The surface this binder covers combines strands with exposed backbone, neighbouring helices and a hydrophobic patch fringed by positively charged side chains. It belongs to an HTH LytTR-type domain-containing protein from Paraclostridium.

Target sequence: MKIDIDIDKRYEEIQVILRSNEMNDETIEILEKLKTTKNKYILGKSDKKVYIVDVKDIYFFYSENQKVFVETEDFRYEVDERLYEIEENFKNTSFIRVSKFSIVNLKKVKNIDMSFSGNLTINFINGKKESISRRYISKIKDYLKNGGF

The starting design, a 71-residue minibinder: METIKEKIYKLMEKAKENSGGDPEVIREIADEFQKLLEEAKKEGIDDDEFIKFAVLQMIDLISLLEEEENQ

In silico complex, binder last:
């Protein structure tokens, strides 16, 4: 499968062009994922360049100095979305808000550090860390029990 | 033939039985829980239901540790 990306201000909305020689199972699967999943990709900004970020590569989002960033394996990018927009757009996924300042991807969590400092630390598979606010623990528990994802 | 999920349940029962006891026992249980998660990943057990289960158990361990260290 080839993916070709053309980003320009002249486009008023996202276009997806699916080219296939037939309506096969792979084509149908792609169409179903497009219909059932908003934000398969997020636009990230770094050094005046725009990047396409695959949601599957995202470890967490966080807010810093009134900007929102997305962290991946190797880089972080600024995103245009606010945390509350990300939380709503990623409802019923493995992304969960764990503090006022962060949303984490549970599929990237290695463990949670059990310290007494008033915050808990999430350790990700790649060695990165993010804090959980203790007041969010019951919200996380309720989200997961009520079918979150 | 004991599944990883069944092994985790047994660890959680041990943690609950340690109520009011030595918090280091809970830390040792957390270490063993982490080893089971690594074993699950090696066996390809990483579906959404397993991840939810694992995170919920991890949260319960955190709660137990906080109770015992605040005594």
């Amino acid at each position: 499968m080839k993916i070709d990306i053309d980003i320009d201000k002249r486009y008023e909305e996202i276009q997806v062009i699916l080219r296939s020689n037939e309506m096969n199972d792979e084509t149908i699967e792609i169409l179903e994922k497009l219909k059932t999943t908003k934000n398969k990709y997020i636009l990230g900004k770094s050094d005046k360049k725009v990047y396409i970020v695959d949601v599957k590569d995202i470890y967490f989002f966080y807010s810093e100095n009134q900007k929102v960033f997305v962290e991946t394996e190797d880089f972080r990018y600024e995103v245009d979305e606010r945390l509350y927009e990300i939380e709503e757009n990623f409802k019923n996924t493995s992304f969960i808000r764990v503090s006022k300042f962060s949303i984490v991807n549970l599929k990237k969590v290695k463990n949670i550090d059990m310290s007494f400092s008033g915050n808990l630390t999430i350790n990700f598979i790649n060695g990165k860390k993010e804090s959980i606010s203790r007041r969010y623990i019951s919200k996380i528990k309720d989200y997961l029990k009520n079918g979150g994802f | 033939m004991e599944t990883i999920k069944e092994k985790i349940y047994k660890l959680m029962e041990k943690a609950k039985e340690n109520s009011g006891g030595d918090p280091e026992v809970i830390r040792e249980i957390a270490d063993e829980f982490q080893k089971l998660l690594e074993e699950a990943k090696k066996e390809g057990i990483d579906d959404d239901e397993f991840i939810k289960f694992a995170v919920l158990q991890m949260i319960d361990l955190i709660s137990l540790l906080e109770e015992e260290e605040n005594q």

The binder lays its helix 3 across this surface, with helix 2 alongside. All structures and binding outcomes here are computed, not measured. Each trial makes substitutions in the template, meaning the best design so far, and is compared with it. Substitutions are always in the binder, and target residues are identified as such.

## Trial 1: R27I/I51M/E69I

In helix 3, I51 rests against target L106, K107 and F149, and E69 against target F116, which R27 of helix 2 only grazes. The substitutions together are predicted to impair binding, so they are dropped. No reliable pose emerges. A flexible methionine may fit less well than the branched isoleucine, but its effect cannot be separated from the others.

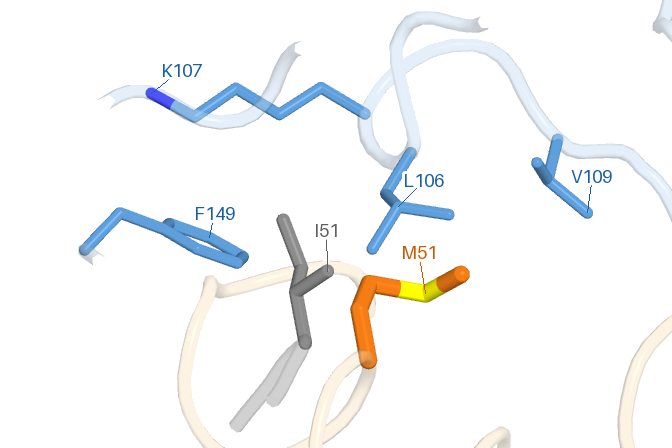
I51M beside target L106, K107, V109 and F149, with the old side chain gray, the new one orange and target residues blue. Throughout, dashed lines are the polar contacts of just the one model drawn; some don't hold up in repeat predictions, and the text doesn't count them.

## Trial 2: D48Q/M58L

D48 forms a salt bridge with target K107 and touches target F149, while M58, midway along helix 3, lies on target N111 and I112. This pair is predicted to impair binding. The variant cannot be placed with confidence. Glutamine lacks the charge for a salt bridge and leucine has less reach than methionine, so either could be responsible.

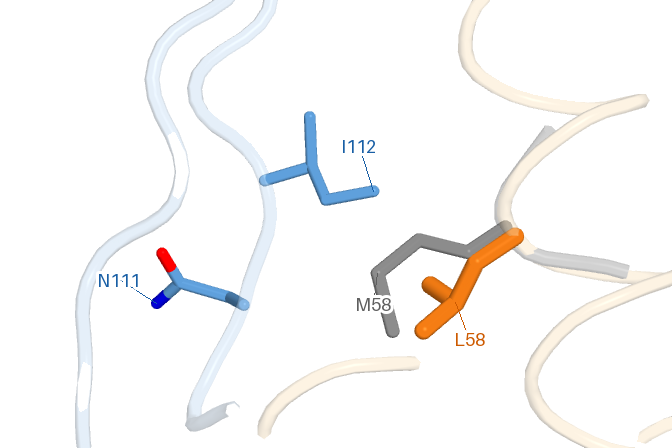
M58L near target N111 and I112, with the variant overlaid on the template's pose.

## Trial 3: K52L

K52 leans on target F149 and hydrogen-bonds to its backbone. Leucine here is predicted to impair binding, and the pose becomes uncertain. Its side chain cannot donate a hydrogen bond, which suggests that lysine's polar tip or its length is useful at this end of the site.

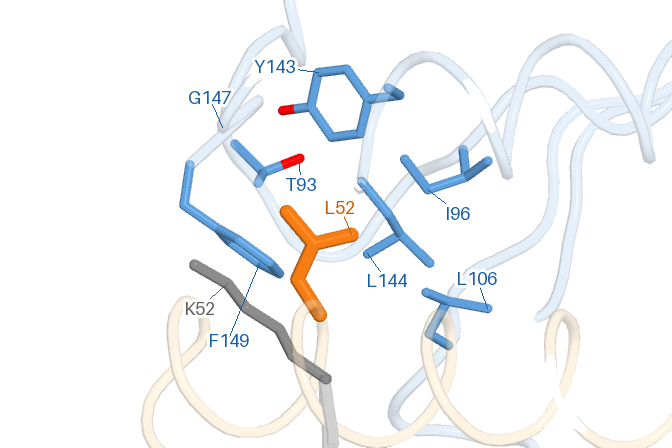
K52L among target L106, Y143, L144, G147 and F149.

## Trial 4: R27N

R27 makes only glancing contact with target F116. Asparagine is predicted to leave binding essentially unchanged, and the template keeps its arginine. N27 has no persistent target partner, so the position probably contributes little in this pose.

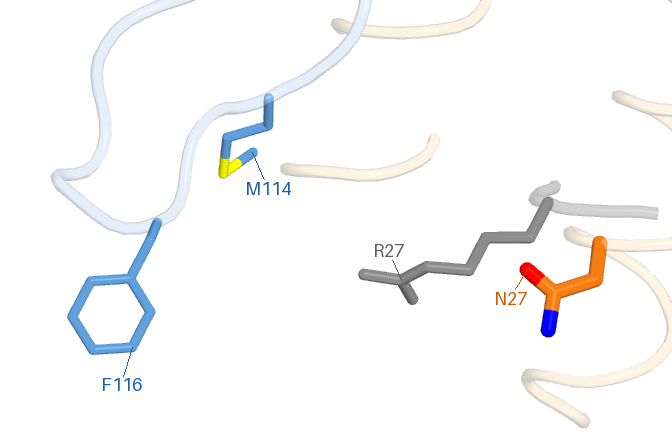
R27N near target M114 and F116.

## Trial 5: E38L/K41L/L56R

On helix 2, E38 brushes target K110 and K41 brushes target I125. On helix 3, L56 sits against target K141, L144 and K145. The combination is predicted to impair binding severely, and gives no dependable pose. An arginine beside the target's lysines could be repelled, though the charges removed from helix 2 may also matter.

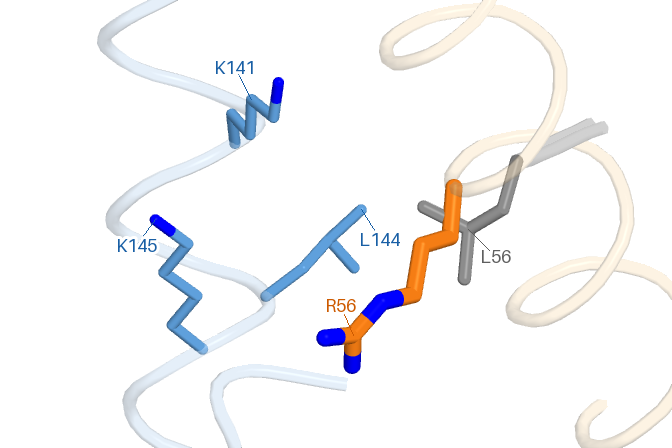
L56R with target K141, L144 and K145.

## Trial 6: L37Y

L37, in helix 2, just reaches target K110. Tyrosine is predicted to improve binding greatly, and L37Y enters the template.

Y37 itself touches target L106, V109 and K110 only lightly. Nearby, however, Q34 gains a hydrogen bond to the backbone of target K110, and K41 to that of target K107, while I62 leaves target I112. The ring's own contacts hardly explain the gain. It may instead seat helix 2 so that its neighbours can reach the target's backbone.

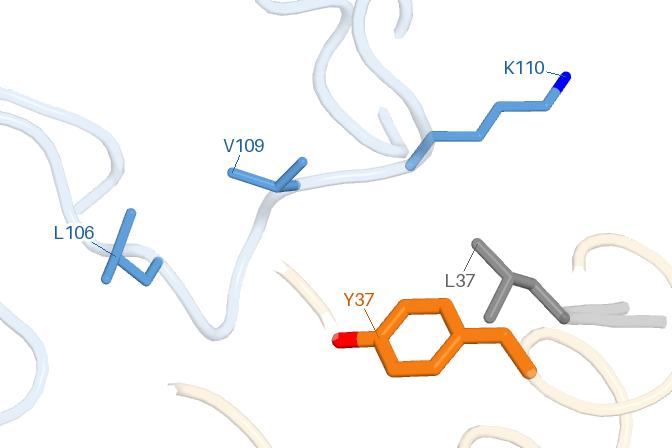
L37Y beside target L106, V109 and K110.

## Trial 7: K52E/E66D

In the new template, K52 contacts target L144 and E66 contacts target M114. Changing both is predicted to impair binding sharply.

E52 meets target L106, and D66 stays on target M114. Helix 2 rearranges its hydrogen bonds, while V55 and L56 lose target L144 and K141, respectively. The charge reversal may draw helix 3 away from that target helix, but the shorter acid at 66 could share the blame.

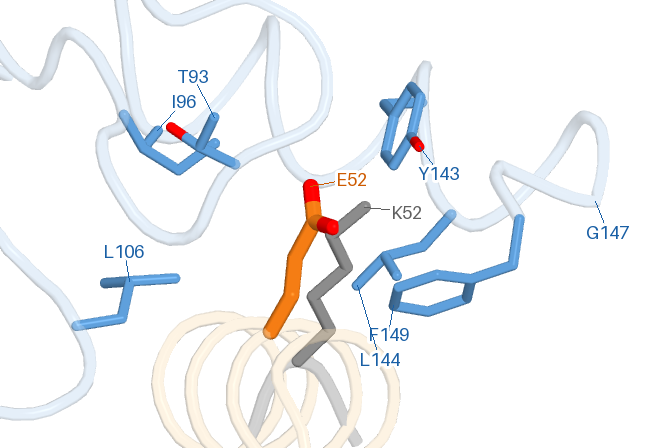
K52E among target L106, Y143, L144, G147 and F149.

## Trial 8: K41R/S63F

K41 hydrogen-bonds to the backbone of target K107, whereas S63 has no lasting target contact. These substitutions are predicted to improve binding, and both are carried forward.

R41 preserves the backbone bond, F63 reaches target M114, L120 and I137, and I62 regains target I112. Burying a ring on that hydrophobic surface is a plausible source of the gain, although arginine may contribute too.

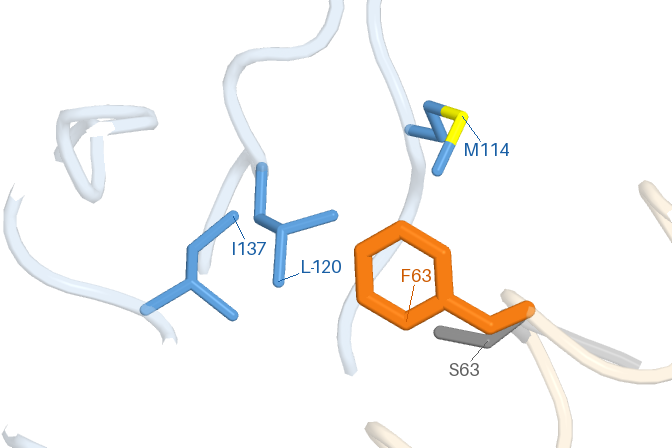
S63F with target M114, L120 and I137.

## Trial 9: R27Y/M58F/I62Y

R27 now lacks a steady partner. M58 lies on target V109, N111 and I112, and I62 on target I112, D113, M114 and L120. Making all three aromatic is predicted to impair binding, so the template stands.

Y27 meets target M114, F58 meets target I112 and M114, and Y62 meets target L120 and I137. The backbone of D46 loses its hydrogen bond to target K107, and I59 comes off target L120. The rings may find their places at the expense of existing contacts.

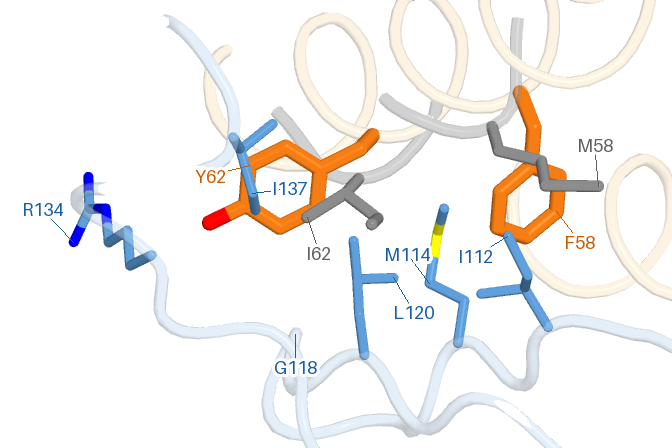
I62Y and M58F near target I112, M114, L120 and I137, with the old binder overlaid on the new pose.

## Trial 10: M58L/F63E

M58 covers target V109, N111 and I112, while F63 covers target M114, L120 and I137. Replacing the two is predicted to impair binding.

L58 retains only target I112, and E63 trades the ring's packing for a salt bridge with target K141. Y37 and K52 also gain hydrogen bonds to the target's backbone. These polar additions apparently fail to make up for the lost hydrophobic contact.

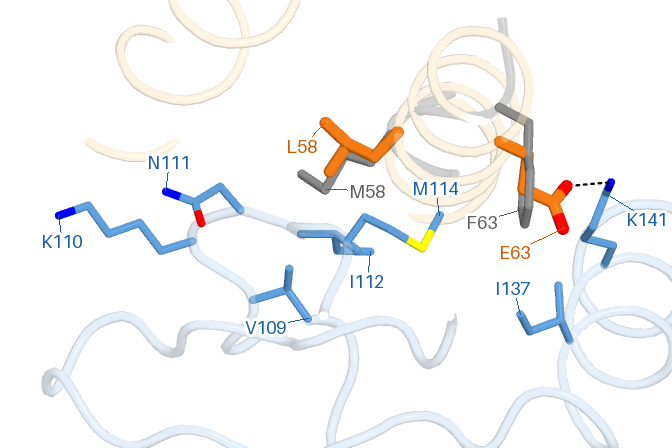
M58L and F63E with target V109, N111, I112, M114, I137 and K141.

## Trial 11: D48I/K52L

D48 pairs with target K107 and touches target F149, and K52 lies along target L144 and F149. Turning both hydrophobic is predicted to impair binding heavily. No trustworthy pose remains. Together with trials 2 and 3, this suggests that the charged groups here supply something that packing alone cannot.

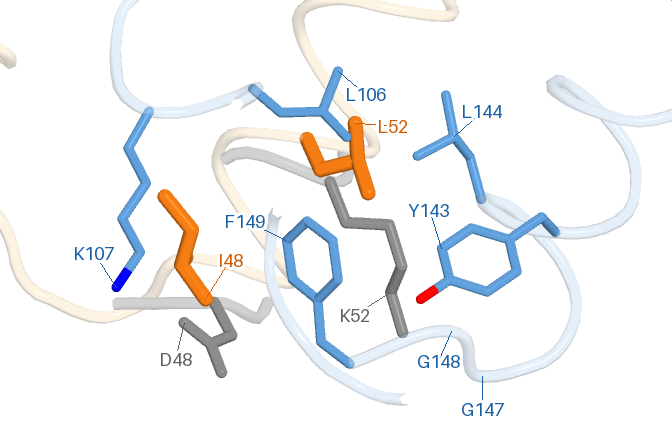
K52L and D48I near target K107, L144 and F149, with the variant overlaid on the template's pose.

## Trial 12: Y37Q/F63Y

Y37 skims target V109 and K110, and F63 sits on target M114, L120 and I137. The pair is predicted to impair binding greatly and is set aside.

Q37 contacts target N111, and Y63 keeps only target I137. R41 and D46 lose their hydrogen bonds to target K107, although E66 gains a salt bridge with target R134. Removing the ring at 37 may unsettle helix 2 in this setting, and the hydroxyl at 63 may suit the hydrophobic patch poorly.

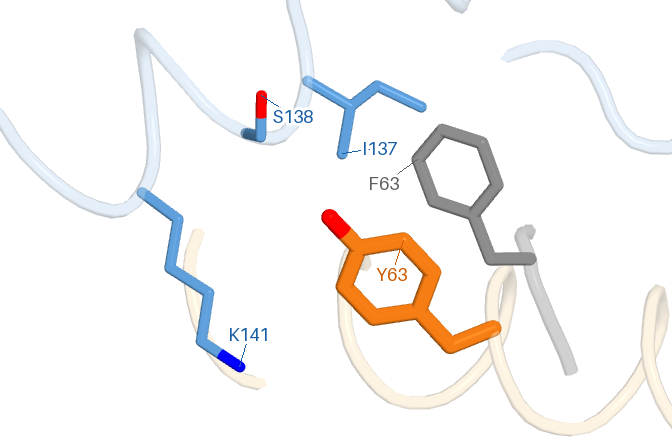
F63Y near target I137, S138 and K141, with the old binder overlaid on the new pose.

## Trial 13: Q34S/Y37Q/I62Y

Q34 hydrogen-bonds to the backbone of target K110, Y37 lightly touches target V109 and K110, and I62 rests on target I112, D113, M114 and L120. Together the substitutions are predicted to improve binding, and all three join the template.

The pose shifts. S34 hydrogen-bonds to target N111 and D113 and to the backbone of target I112. Q37 bonds to that same backbone and lies against target N111. Y62 settles among target G118, L120, R134 and I137, hydrogen-bonding to the arginine. R27 now engages target F116 and A30 meets target M114, while M58 gives up target V109 and N111.

Y37Q and I62Y each appeared earlier in an unfavorable combination. Perhaps the small serine lets helix 2 approach the target strand in a way that suits both, but their former companion substitutions are also absent, so no single change earns the credit.

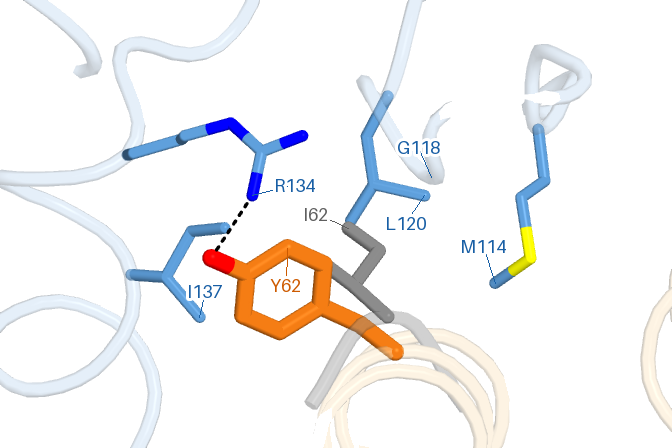
I62Y among target M114, G118, L120, R134 and I137, with the old binder overlaid on the new pose.

## Trial 14: M58F

In the shifted pose, M58 nestles against target I112 and L120. Phenylalanine alone is predicted to impair binding strongly.

F58 holds only target I112. S34 loses hydrogen bonds to target N111 and D113, and R27 stops packing against target F116. The rigid ring probably cannot adapt as methionine does, and so displaces helix 2.

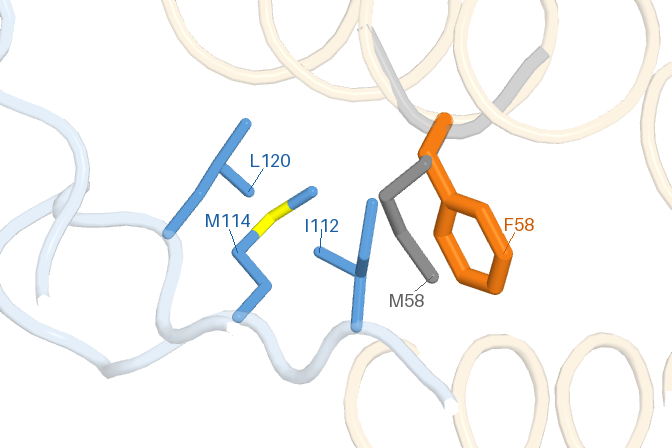
M58F beside target I112, M114 and L120.

## Trial 15: R27Y/M58F/L65V

R27 lies against target F116 and bonds to its backbone, M58 contacts target I112 and L120, and L65 grazes target M114, F116, S117 and G118. This set is predicted to impair binding severely, with no convincing pose. M58F could be enough to explain that, so little can be concluded about the other two.

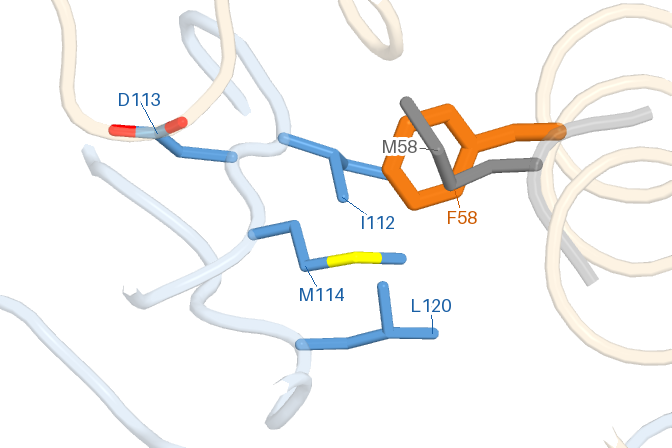
M58F with target I112, D113, M114 and L120.

## Trial 16: L61V/L65E

Both leucines are marginal to the interface: L61 just meets target M114, and L65 skirts target M114, F116, S117 and G118. Their replacement is predicted to impair binding greatly. The variant has no reliable placement, and such faint contacts do not explain the loss. The leucines may support the binder's own helices, a role less suited to a β-branched or charged residue.

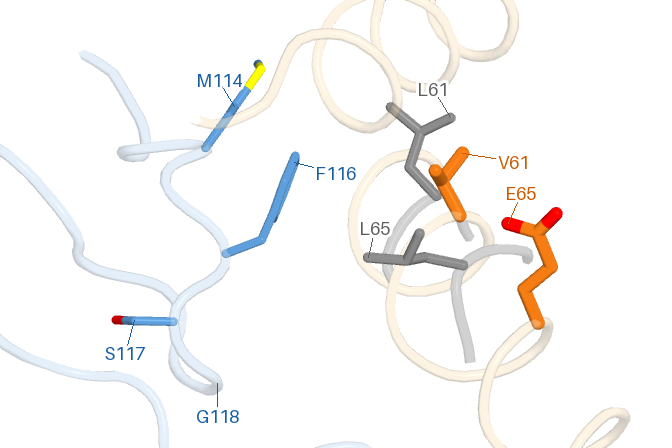
L65E and L61V near target M114, F116, S117 and G118.

## Trial 17: M58F/E69K

M58 sits on target I112 and L120, while E69 has no stable target contact. The two substitutions are predicted to impair binding by a wide margin.

F58 again keeps only target I112, and K69 finds no partner. R27 loses target F116 and A30 loses target M114. This loosening of helix 2 resembles trial 14, making the ring the likelier cause.

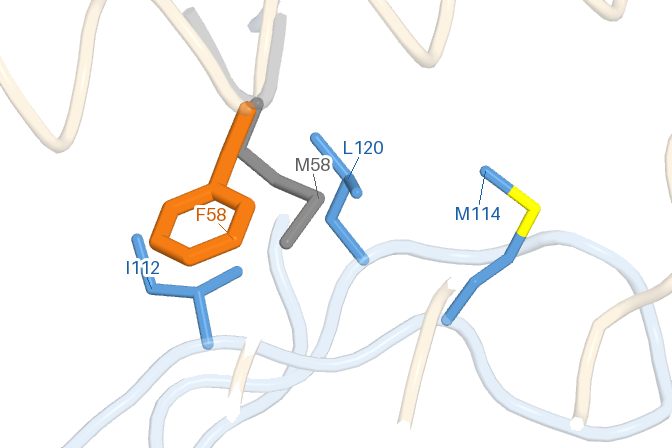
M58F next to target I112, M114 and L120.

## Trial 18: Y62F

Y62 fits among target G118, L120, R134 and I137, with a hydrogen bond to the arginine. Removing just its hydroxyl is predicted to impair binding drastically, so tyrosine stays. The variant's pose is undetermined. Because the ring is retained, the hydrogen bond to target R134 is likely an important anchor.

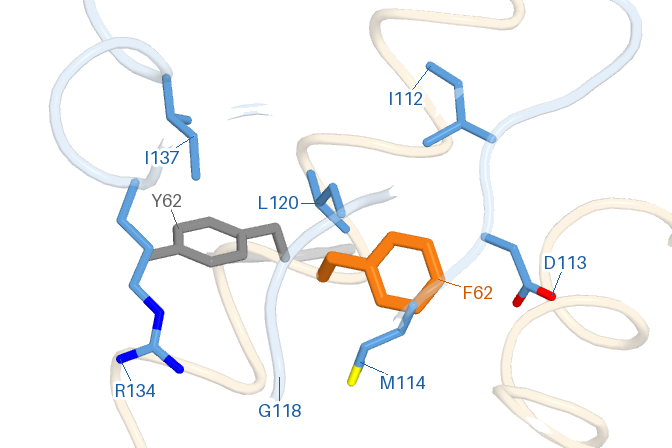
Y62F among target M114, G118, L120, R134 and I137.

## The resulting design

The best design carries Q34S/L37Q/K41R/I62Y/S63F, which together are predicted to improve binding greatly over the start.

Its sequence: METIKEKIYKLMEKAKENSGGDPEVIREIADEFSKLQEEARKEGIDDDEFIKFAVLQMIDLYFLLEEEENQ

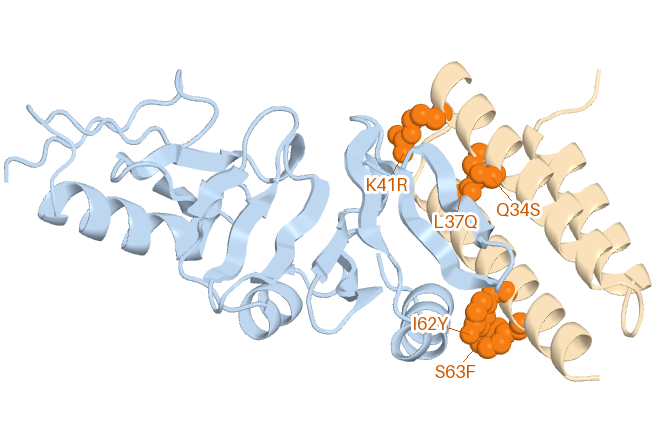
The whole final complex, with the target pale blue, the binder pale orange and side chains that differ from the start as orange spheres.

Against this target, the predictions favor a hydrophobic stripe on binder helix 3. I51, V55, L56 and I59 cover a surface that includes target L106, I112, I137, L144 and F149. Position 58 is best served by flexible methionine, and 62 by tyrosine, which both packs and bonds to target R134. Phenylalanine at 63 appears useful, though it was never tested alone. Around the stripe, the favored design pairs D48, D60 and E66 with target K107, K141 and R134, respectively, and keeps K52 to reach the backbone of target G147 and F149.

On helix 2, the predictions favor polar side chains that bond to exposed target backbone: serine at 34 with glutamine at 37, in combination with Y62, and arginine at 27 and 41. They argue against phenylalanine at 58 or 62 and leucine at 52. With less certainty, since these changes came in groups, they also discourage removing the acid at 48, placing a positive charge at 56, making 63 more polar or replacing the leucines at 61 and 65.